# Reshaping an antibody interface with a DUF4364 family protein

The starting design is an antibody Fv modelled against a DUF4364 family protein from the Terrabacteria group. Every structure here is computed, and every verdict on binding is a prediction drawn from a modelled interface, not a measurement.

Target: MEQEEIVLCGSSAYTKKFYLNPLFNGLPEGIKEDLNILCVLYTEDIGGTLQLIFDKKGTLNFRTECEDGDFFYDEIGSVLKIKQMQREKTELFESLEMYYRVFFLGEEFTEDKED

Starting design: VH: EVQLVESGGGLVQPGGSLRLSCAASGFTDSVYTINWVRQAPGKGLEWVGEIRYPGAPSTTHYAESVKGRFTISRDDSKNSLYLQMNSLKTEDTAVYYCARVDYPNDFFTNGGPLMGPWGQGTTVTVSS VL: DIVMTQTPLSLSVTPGQPASISCKSSQSLNEYTTFTFLNWVLQKPGQSPQRLIYEISNHFSGVPDRFSGSGSGTDFTLKISRVEAEDVGVYYCMQLFGPLTFGQGTKLEIK

Predicted structure:
Amino acid sequence: MEQEEIVLCGSSAYTKKFYLNPLFNGLPEGIKEDLNILCVLYTEDIGGTLQLIFDKKGTLNFRTECEDGDFFYDEIGSVLKIKQMQREKTELFESLEMYYRVFFLGEEFTEDKED
Amino acid sequence: EVQLVESGGGLVQPGGSLRLSCAASGFTDSVYTINWVRQAPGKGLEWVGEIRYPGAPSTTHYAESVKGRFTISRDDSKNSLYLQMNSLKTEDTAVYYCARVDYPNDFFTNGGPLMGPWGQGTTVTVSS
Amino acid sequence: DIVMTQTPLSLSVTPGQPASISCKSSQSLNEYTTFTFLNWVLQKPGQSPQRLIYEISNHFSGVPDRFSGSGSGTDFTLKISRVEAEDVGVYYCMQLFGPLTFGQGTKLEIK
């Protein structure tokens, strides 16, 4: 059985909406708050839409889009901001990928993390 | 639009077992749950349990009233879902529906989880 | 479990008159989201449930304009501006924020 992509969360500058997929309601409250803030700050700064999506292998990816004719969308800023978020929030994203692999992909969680 | 067809209902004695089937007509790339919902004669709708598609078997959840007695499973070779009902009681008498909830990737336009169309249901009667 | 409470449980309406059904959830249906996962379904006599409203106020295909949904927080309302004979049945609110739960149902009859 192939595992499909699953959207974790997203935000839109066009609708001013944020969405955390309720399949992830089991995440710790602090992480849900951090995702809310992270996504909304991105779309306030850059515009367009942002989605955080788990791919078939359990890697968390950033998907950005803008509406046709959105003159104010900052394409270069988008790339730079995503790279900044990936650097600054590495531990968050790694913990999210581990959560997904355990609870969605059924991988065994091991405490003997290799140093 | 995805159509769900329930089958396998019938008459069974208390303490007996029965397996219901839920067949999907149509294929989608979206993530979804399949939910068993029942309705006792003259009563309201009651959620029974769910399984997530696609995903690991650990993604099933059950109502307290059926936990330990009912099991939701899937058979990938037949594209079918099953509700295995064991230790049946007269209060399990109901019409059983399977219902799909989609979690589309375009949640900005649809607002997140979306209920699909309901099927006709299949009737289970638990009686001596 | 999220408990959904409907009032009234039974409603008898003269044709052409309005009807209003209240639904209350035991907790918020929009935590960490600007979407509220509250739906309404209608079960006409002898039929399977059919979808009516999603995300508080949006119509599923084929739903007449006389149906309207509203609400916020934990309080939601379904209104029918002019009840017709075809509107007879049992109305359920339901939530999709967690594992599905339903209100007790409101039976609408024509008097």

Numbering is sequential along each chain. Antibody residues are labelled heavy-chain or light-chain, and unlabelled residues belong to the target.

CDR-H3 lies across the target's strands, with heavy-chain Phe107 against Val7 and Tyr19 and heavy-chain Phe108 against Gly10, Ser12 and Gln51. CDR-L1 hydrogen-bonds to the backbone of Phe18 and Leu20, while light-chain Tyr32 reaches the helix bearing Glu29. Each variant is made from, and compared with, the best design so far, called the parent sequence.

## The loops around the target's strands

The first variant combines heavy-chain N105S and light-chain T34L. Heavy-chain Asn105 rests on Val7 and forms a backbone hydrogen bond with Gln51, while light-chain Thr34 touches Lys17 and bonds to Phe18. Predicted affinity increases, and this becomes the parent sequence. The serine meets Glu5, and the leucine trades the Phe18 bonds for packing across Thr15, Lys17 and Tyr19. Nearby, heavy-chain Pro104 gains a backbone hydrogen bond with Val7. Either mutation could be responsible.

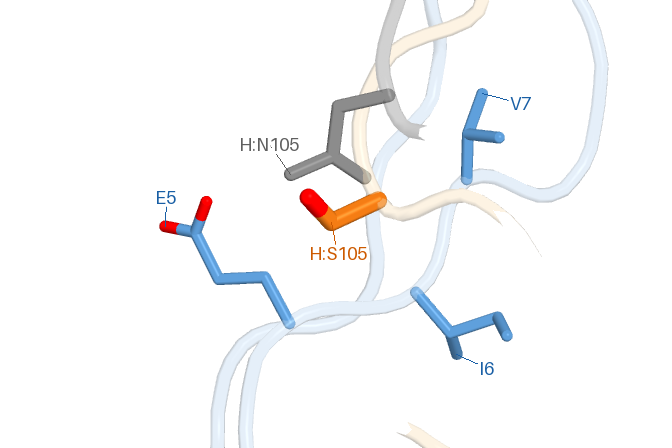
Heavy-chain N105S beside target Glu5, Ile6 and Val7, with the old side chain gray, the new one orange and target residues blue. Only one of the repeated predictions is pictured each time, with dashes for its possible hydrogen bonds; a bond that most other predictions lack is treated as absent in the text.

Next come heavy-chain V31P and A56S. The valine contacts Ile6 and Leu23, and the alanine's backbone bonds to Gly106. This variant comes out behind in the prediction. Proline keeps the valine's partners, but serine only grazes the Gly106 region, and the backbone bond to Val7 disappears. The lost hydrogen bonds may contribute.

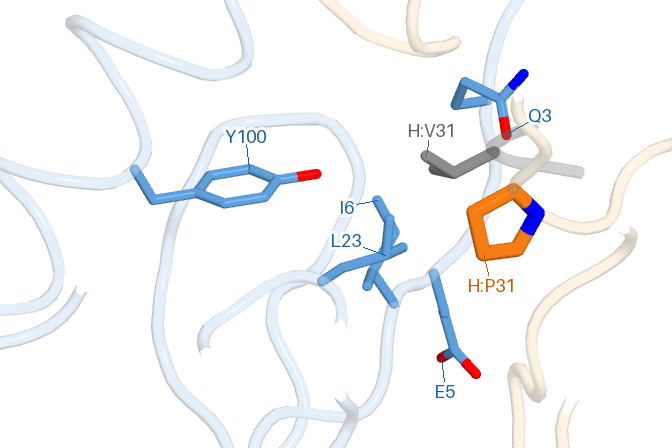
Heavy-chain V31P with target Ile6, Leu23 and neighbouring residues.

Heavy-chain P54V replaces a proline that brushes Gln3, while light-chain F97E replaces a phenylalanine with a backbone hydrogen bond to Asn25. Predicted affinity decreases sharply. The valine just reaches Phe104, and the glutamate sits loosely by Pro22 and Asn25 without that bond. Exchanging an aromatic ring for an unpaired charge is a plausible cost.

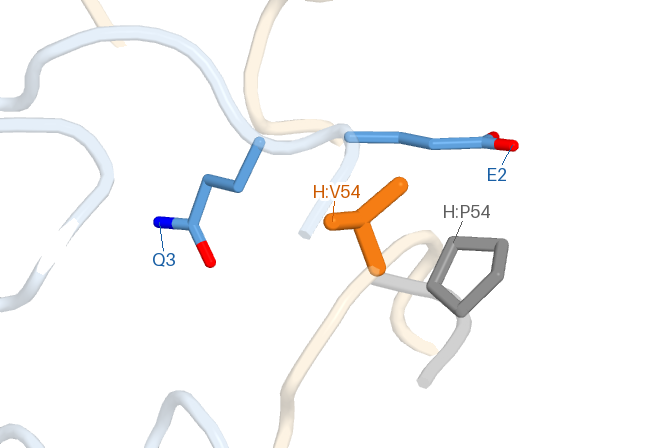
Heavy-chain P54V near target Glu2 and Gln3.

Heavy-chain F107P is paired with light-chain L96I. The phenylalanine spans Val7, Cys9 and Tyr19 through Asn21, with a backbone bond to Gln51, whereas the leucine hardly reaches Pro22. The prediction puts this pair behind. Proline retains only Asn21, isoleucine makes no lasting contact, and CDR-H3 lets go of Glu5 and Val7, suggesting a less securely seated loop.

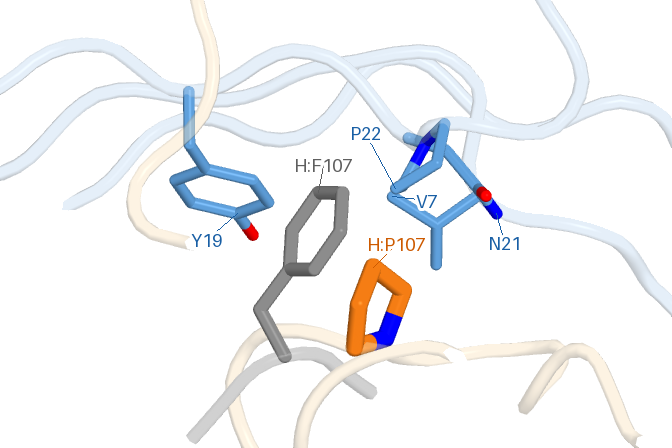
Heavy-chain F107P near target Val7, Tyr19, Asn21 and Pro22, with the old binder overlaid on the new pose.

Heavy-chain A56S returns alongside heavy-chain S105Y, altering the alanine bonded to Gly106 and the serine touching Glu5. The result is a large decrease in predicted affinity. Both new residues merely skim the target, and heavy-chain Pro104 loses Val7. Tyrosine may be too bulky for this part of CDR-H3.

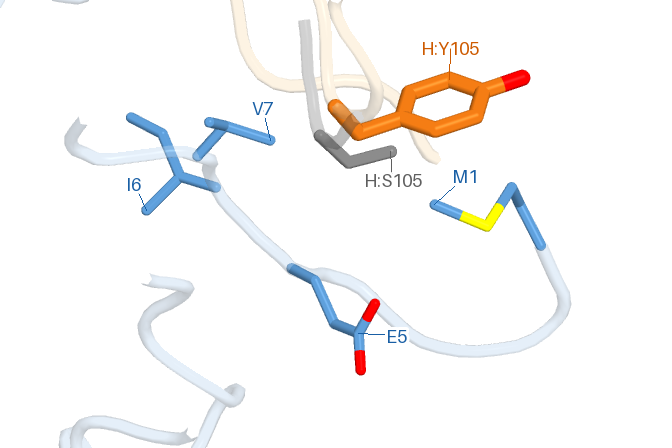
Heavy-chain S105Y beside target Glu5, Ile6 and Val7.

## CDR-H2 and the light-chain loops

Heavy-chain P57S and light-chain L96I change a proline with no stable target contact and the leucine grazing Pro22. Predicted affinity decreases. The serine approaches Phe104 through Gly106, the isoleucine stays clear of the target, and heavy-chain Thr59 gains a bond to Phe103 as the Val7 backbone bond goes. These small shifts do not clearly explain the result.

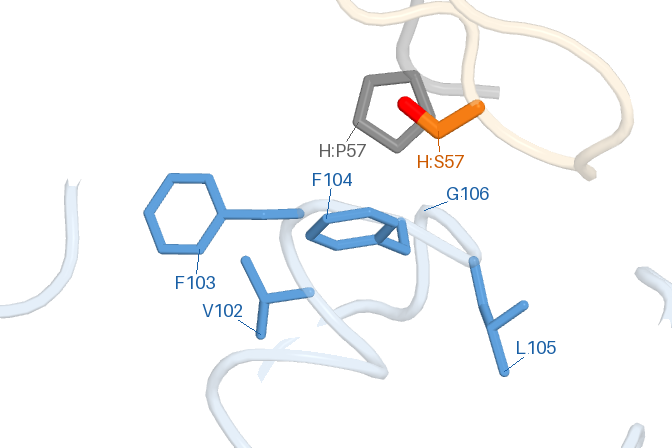
Heavy-chain P57S alongside target Val102 through Gly106.

That same proline changes in heavy-chain P57V, joined by light-chain L34M at the leucine covering Thr15, Lys17 and Tyr19. The variant falls behind in the prediction. Valine finds no partner, methionine gives up Thr15, and heavy-chain Pro104 leaves Val7. Reduced packing or a more flexible CDR-H2 could be the cause.

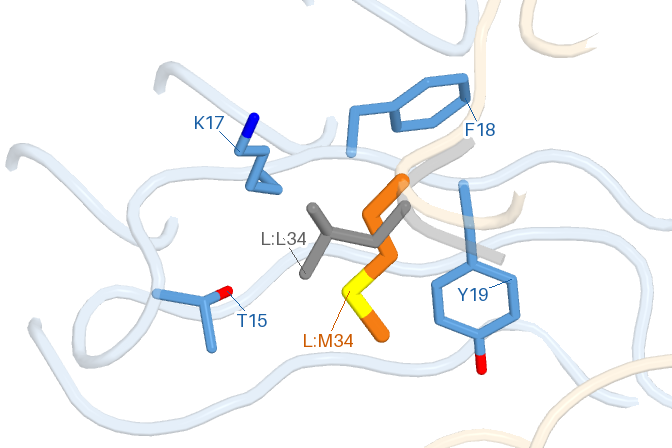
Light-chain L34M among target Thr15, Lys17, Phe18 and Tyr19.

## CDR-H3 and the surface around Tyr19

Heavy-chain F108M alters the ring lying against Ser12, Tyr19, Thr49 and Gln51, while light-chain F97Y alters the residue bonded to Asn25. This combination comes out far behind in the prediction. Tyrosine preserves the Asn25 bond. Methionine reaches Gly10, Tyr19 and Gln51 but loses Ser12 and Thr49. A flat ring may cover these strands better than a flexible chain, although the added light-chain hydroxyl could also matter.

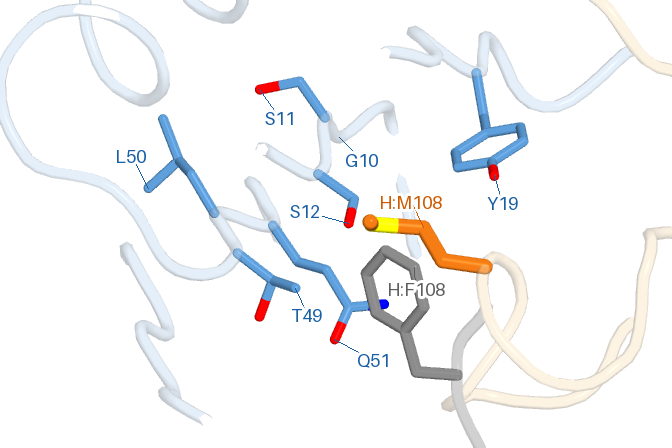
Heavy-chain F108M over target Gly10 through Ser12, Tyr19, Thr49 and Gln51.

Heavy-chain P54V and F107P now appear together, replacing the proline near Gln3 and the phenylalanine spread over Val7, Cys9 and Tyr19 through Asn21. The pair comes out ahead in the prediction, and both mutations enter the parent sequence. Valine settles against Ile6 and Phe104, the new proline holds Val7 and Tyr19, and heavy-chain Phe108 gains Gly10 and Ser11. This packing may outweigh the lost contacts, including the Val7 backbone bond. Both mutations previously belonged to losing variants, so a paired result need not condemn either member.

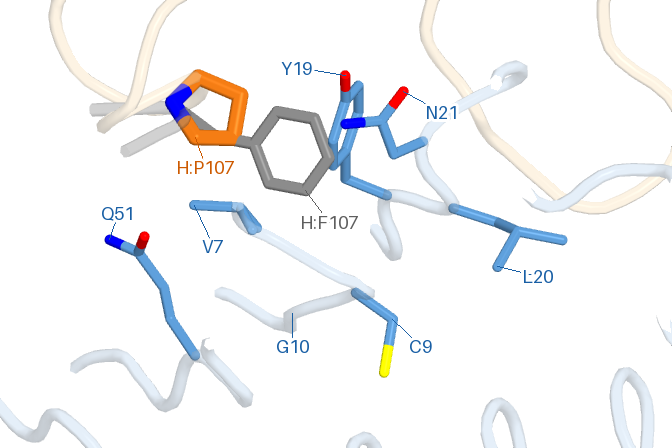
Heavy-chain F107P with target Val7, Cys9, Tyr19, Asn21 and Gln51.

## CDR-L1, the helix and the strand edge

Heavy-chain P107Y changes the proline on Val7 and Tyr19. Its companion, light-chain Y32S, changes the tyrosine that hydrogen-bonds to Glu29 and lies along Lys32 and Glu33. Predicted affinity decreases steeply. The new heavy-chain tyrosine adds Asn21 and a backbone bond to Gln51, but the serine only grazes Phe18, Tyr19 and Asn36. Light-chain Thr33 also loses its Phe18 bond. Losing the ring on the helix is the likelier cause.

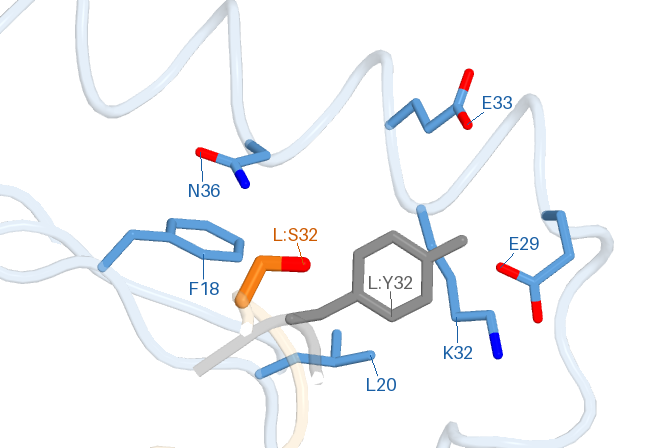
Light-chain Y32S with target Phe18, Glu29, Lys32, Glu33 and Asn36.

Light-chain Y32D replaces the same helix-facing tyrosine, together with heavy-chain S30N at a serine lacking stable contact. The prediction places this variant far behind. Asparagine remains unengaged, aspartate scarcely reaches Phe18 and Asn36, and light-chain Thr33 again loses Phe18. The missing ring probably matters here too, and a negative charge should suit Glu29 and Glu33 poorly.

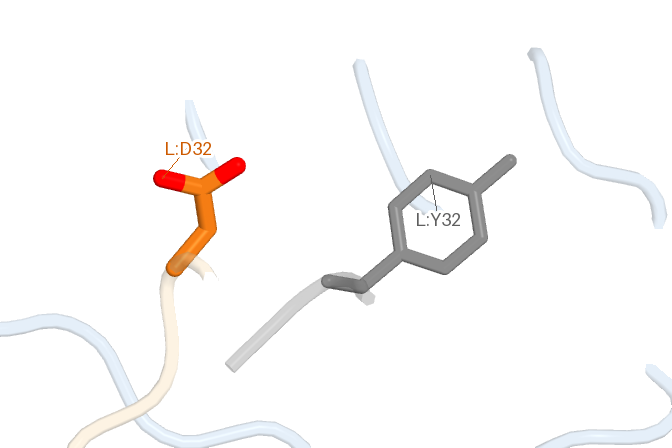
Light-chain Y32D with the old binder overlaid on the new pose and no target residue near enough to draw.

Heavy-chain R52I changes an arginine resting on Leu23, while light-chain L34S changes a leucine that now touches Lys17 and pairs with the Phe18 backbone. Predicted affinity increases, and both mutations are carried forward. Isoleucine keeps Leu23. Serine keeps the leucine's contacts and adds a bond to the Phe18 backbone, while light-chain Thr33 gains one to Leu20. Better bonding along the strand and a nonpolar partner for Leu23 may both help.

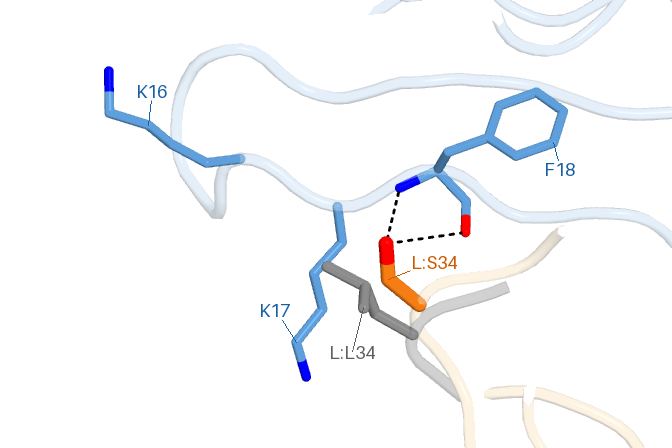
Light-chain L34S beside target Lys16, Lys17 and Phe18.

Heavy-chain A56S is combined with light-chain F37Y. The alanine now has no lasting contact, and the phenylalanine lies against Tyr19 and Pro22. Predicted affinity is essentially unchanged, so the parent sequence stays. Serine brushes Gln3 and Leu105, while tyrosine keeps Pro22 but loses Tyr19. Neither added hydroxyl appears to find a useful partner.

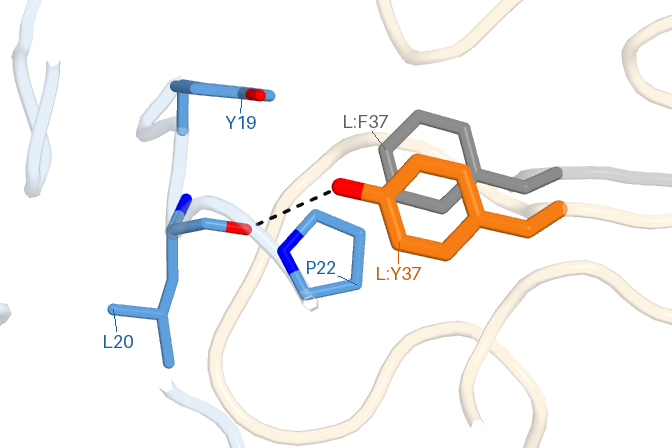
Light-chain F37Y near target Tyr19, Leu20 and Pro22.

Light-chain T33F and F35V replace the threonine bonded to the Phe18 and Leu20 backbone and the phenylalanine covering Lys17 through Tyr19. A large decrease in predicted affinity follows. The new ring contacts Leu20, Pro22 and Asn25 but lacks threonine's hydroxyl, the valine loses touch with the target, and light-chain Ser34 loses its backbone pairing with Phe18. Together, the mutations seem to loosen CDR-L1 from the strand.

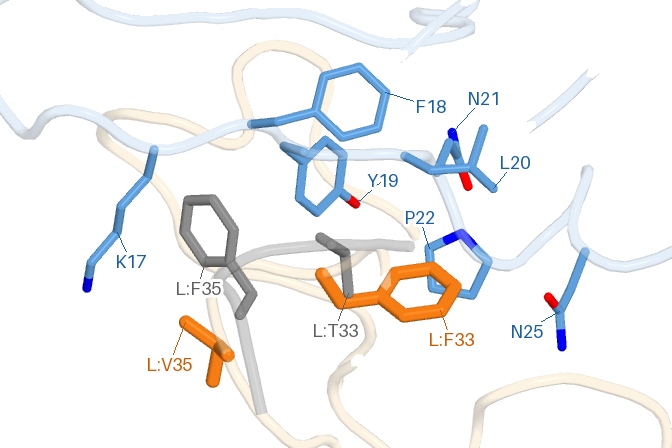
Light-chain T33F and F35V along target Lys17 through Pro22 and Asn25.

## The whole interface

The best design carries heavy-chain R52I, P54V, N105S and F107P, plus light-chain T34S, reached by way of leucine. It comes out far ahead of the start in the prediction, with a confidently modelled interface.

Final design: VH: EVQLVESGGGLVQPGGSLRLSCAASGFTDSVYTINWVRQAPGKGLEWVGEIIYVGAPSTTHYAESVKGRFTISRDDSKNSLYLQMNSLKTEDTAVYYCARVDYPSDPFTNGGPLMGPWGQGTTVTVSS VL: DIVMTQTPLSLSVTPGQPASISCKSSQSLNEYTSFTFLNWVLQKPGQSPQRLIYEISNHFSGVPDRFSGSGSGTDFTLKISRVEAEDVGVYYCMQLFGPLTFGQGTKLEIK

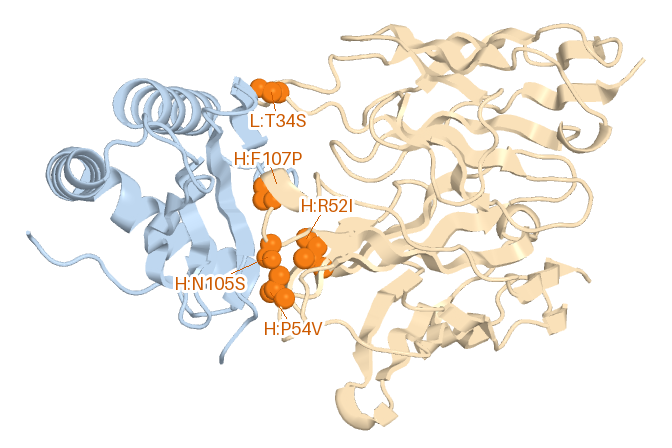
The final complex, with the target pale blue, the binder pale orange and side chains that differ from the start as orange spheres.

Because every variant carries paired mutations, preferences at single positions remain inferences. In the light chain, the predictions favor an aromatic residue at 32 against the Glu29 helix, small hydroxyl-bearing residues at 33 and 34 along the backbone of Phe18 and Leu20, and phenylalanine at 35 and 97. In the heavy chain, they favor phenylalanine at 108 over the strands, a small residue at 105, and branched nonpolar residues at 52 and 54 facing Leu23 and Phe104. Heavy-chain Pro107 is favored when accompanied by heavy-chain Val54.

The predictions disfavor variants with small or acidic replacements for light-chain Tyr32, an acid at light-chain 97, isoleucine at light-chain 96, bulk at heavy-chain 105, or replacements for heavy-chain Pro57. They also argue against giving up the hydroxyl at light-chain 33 together with the ring at light-chain 35.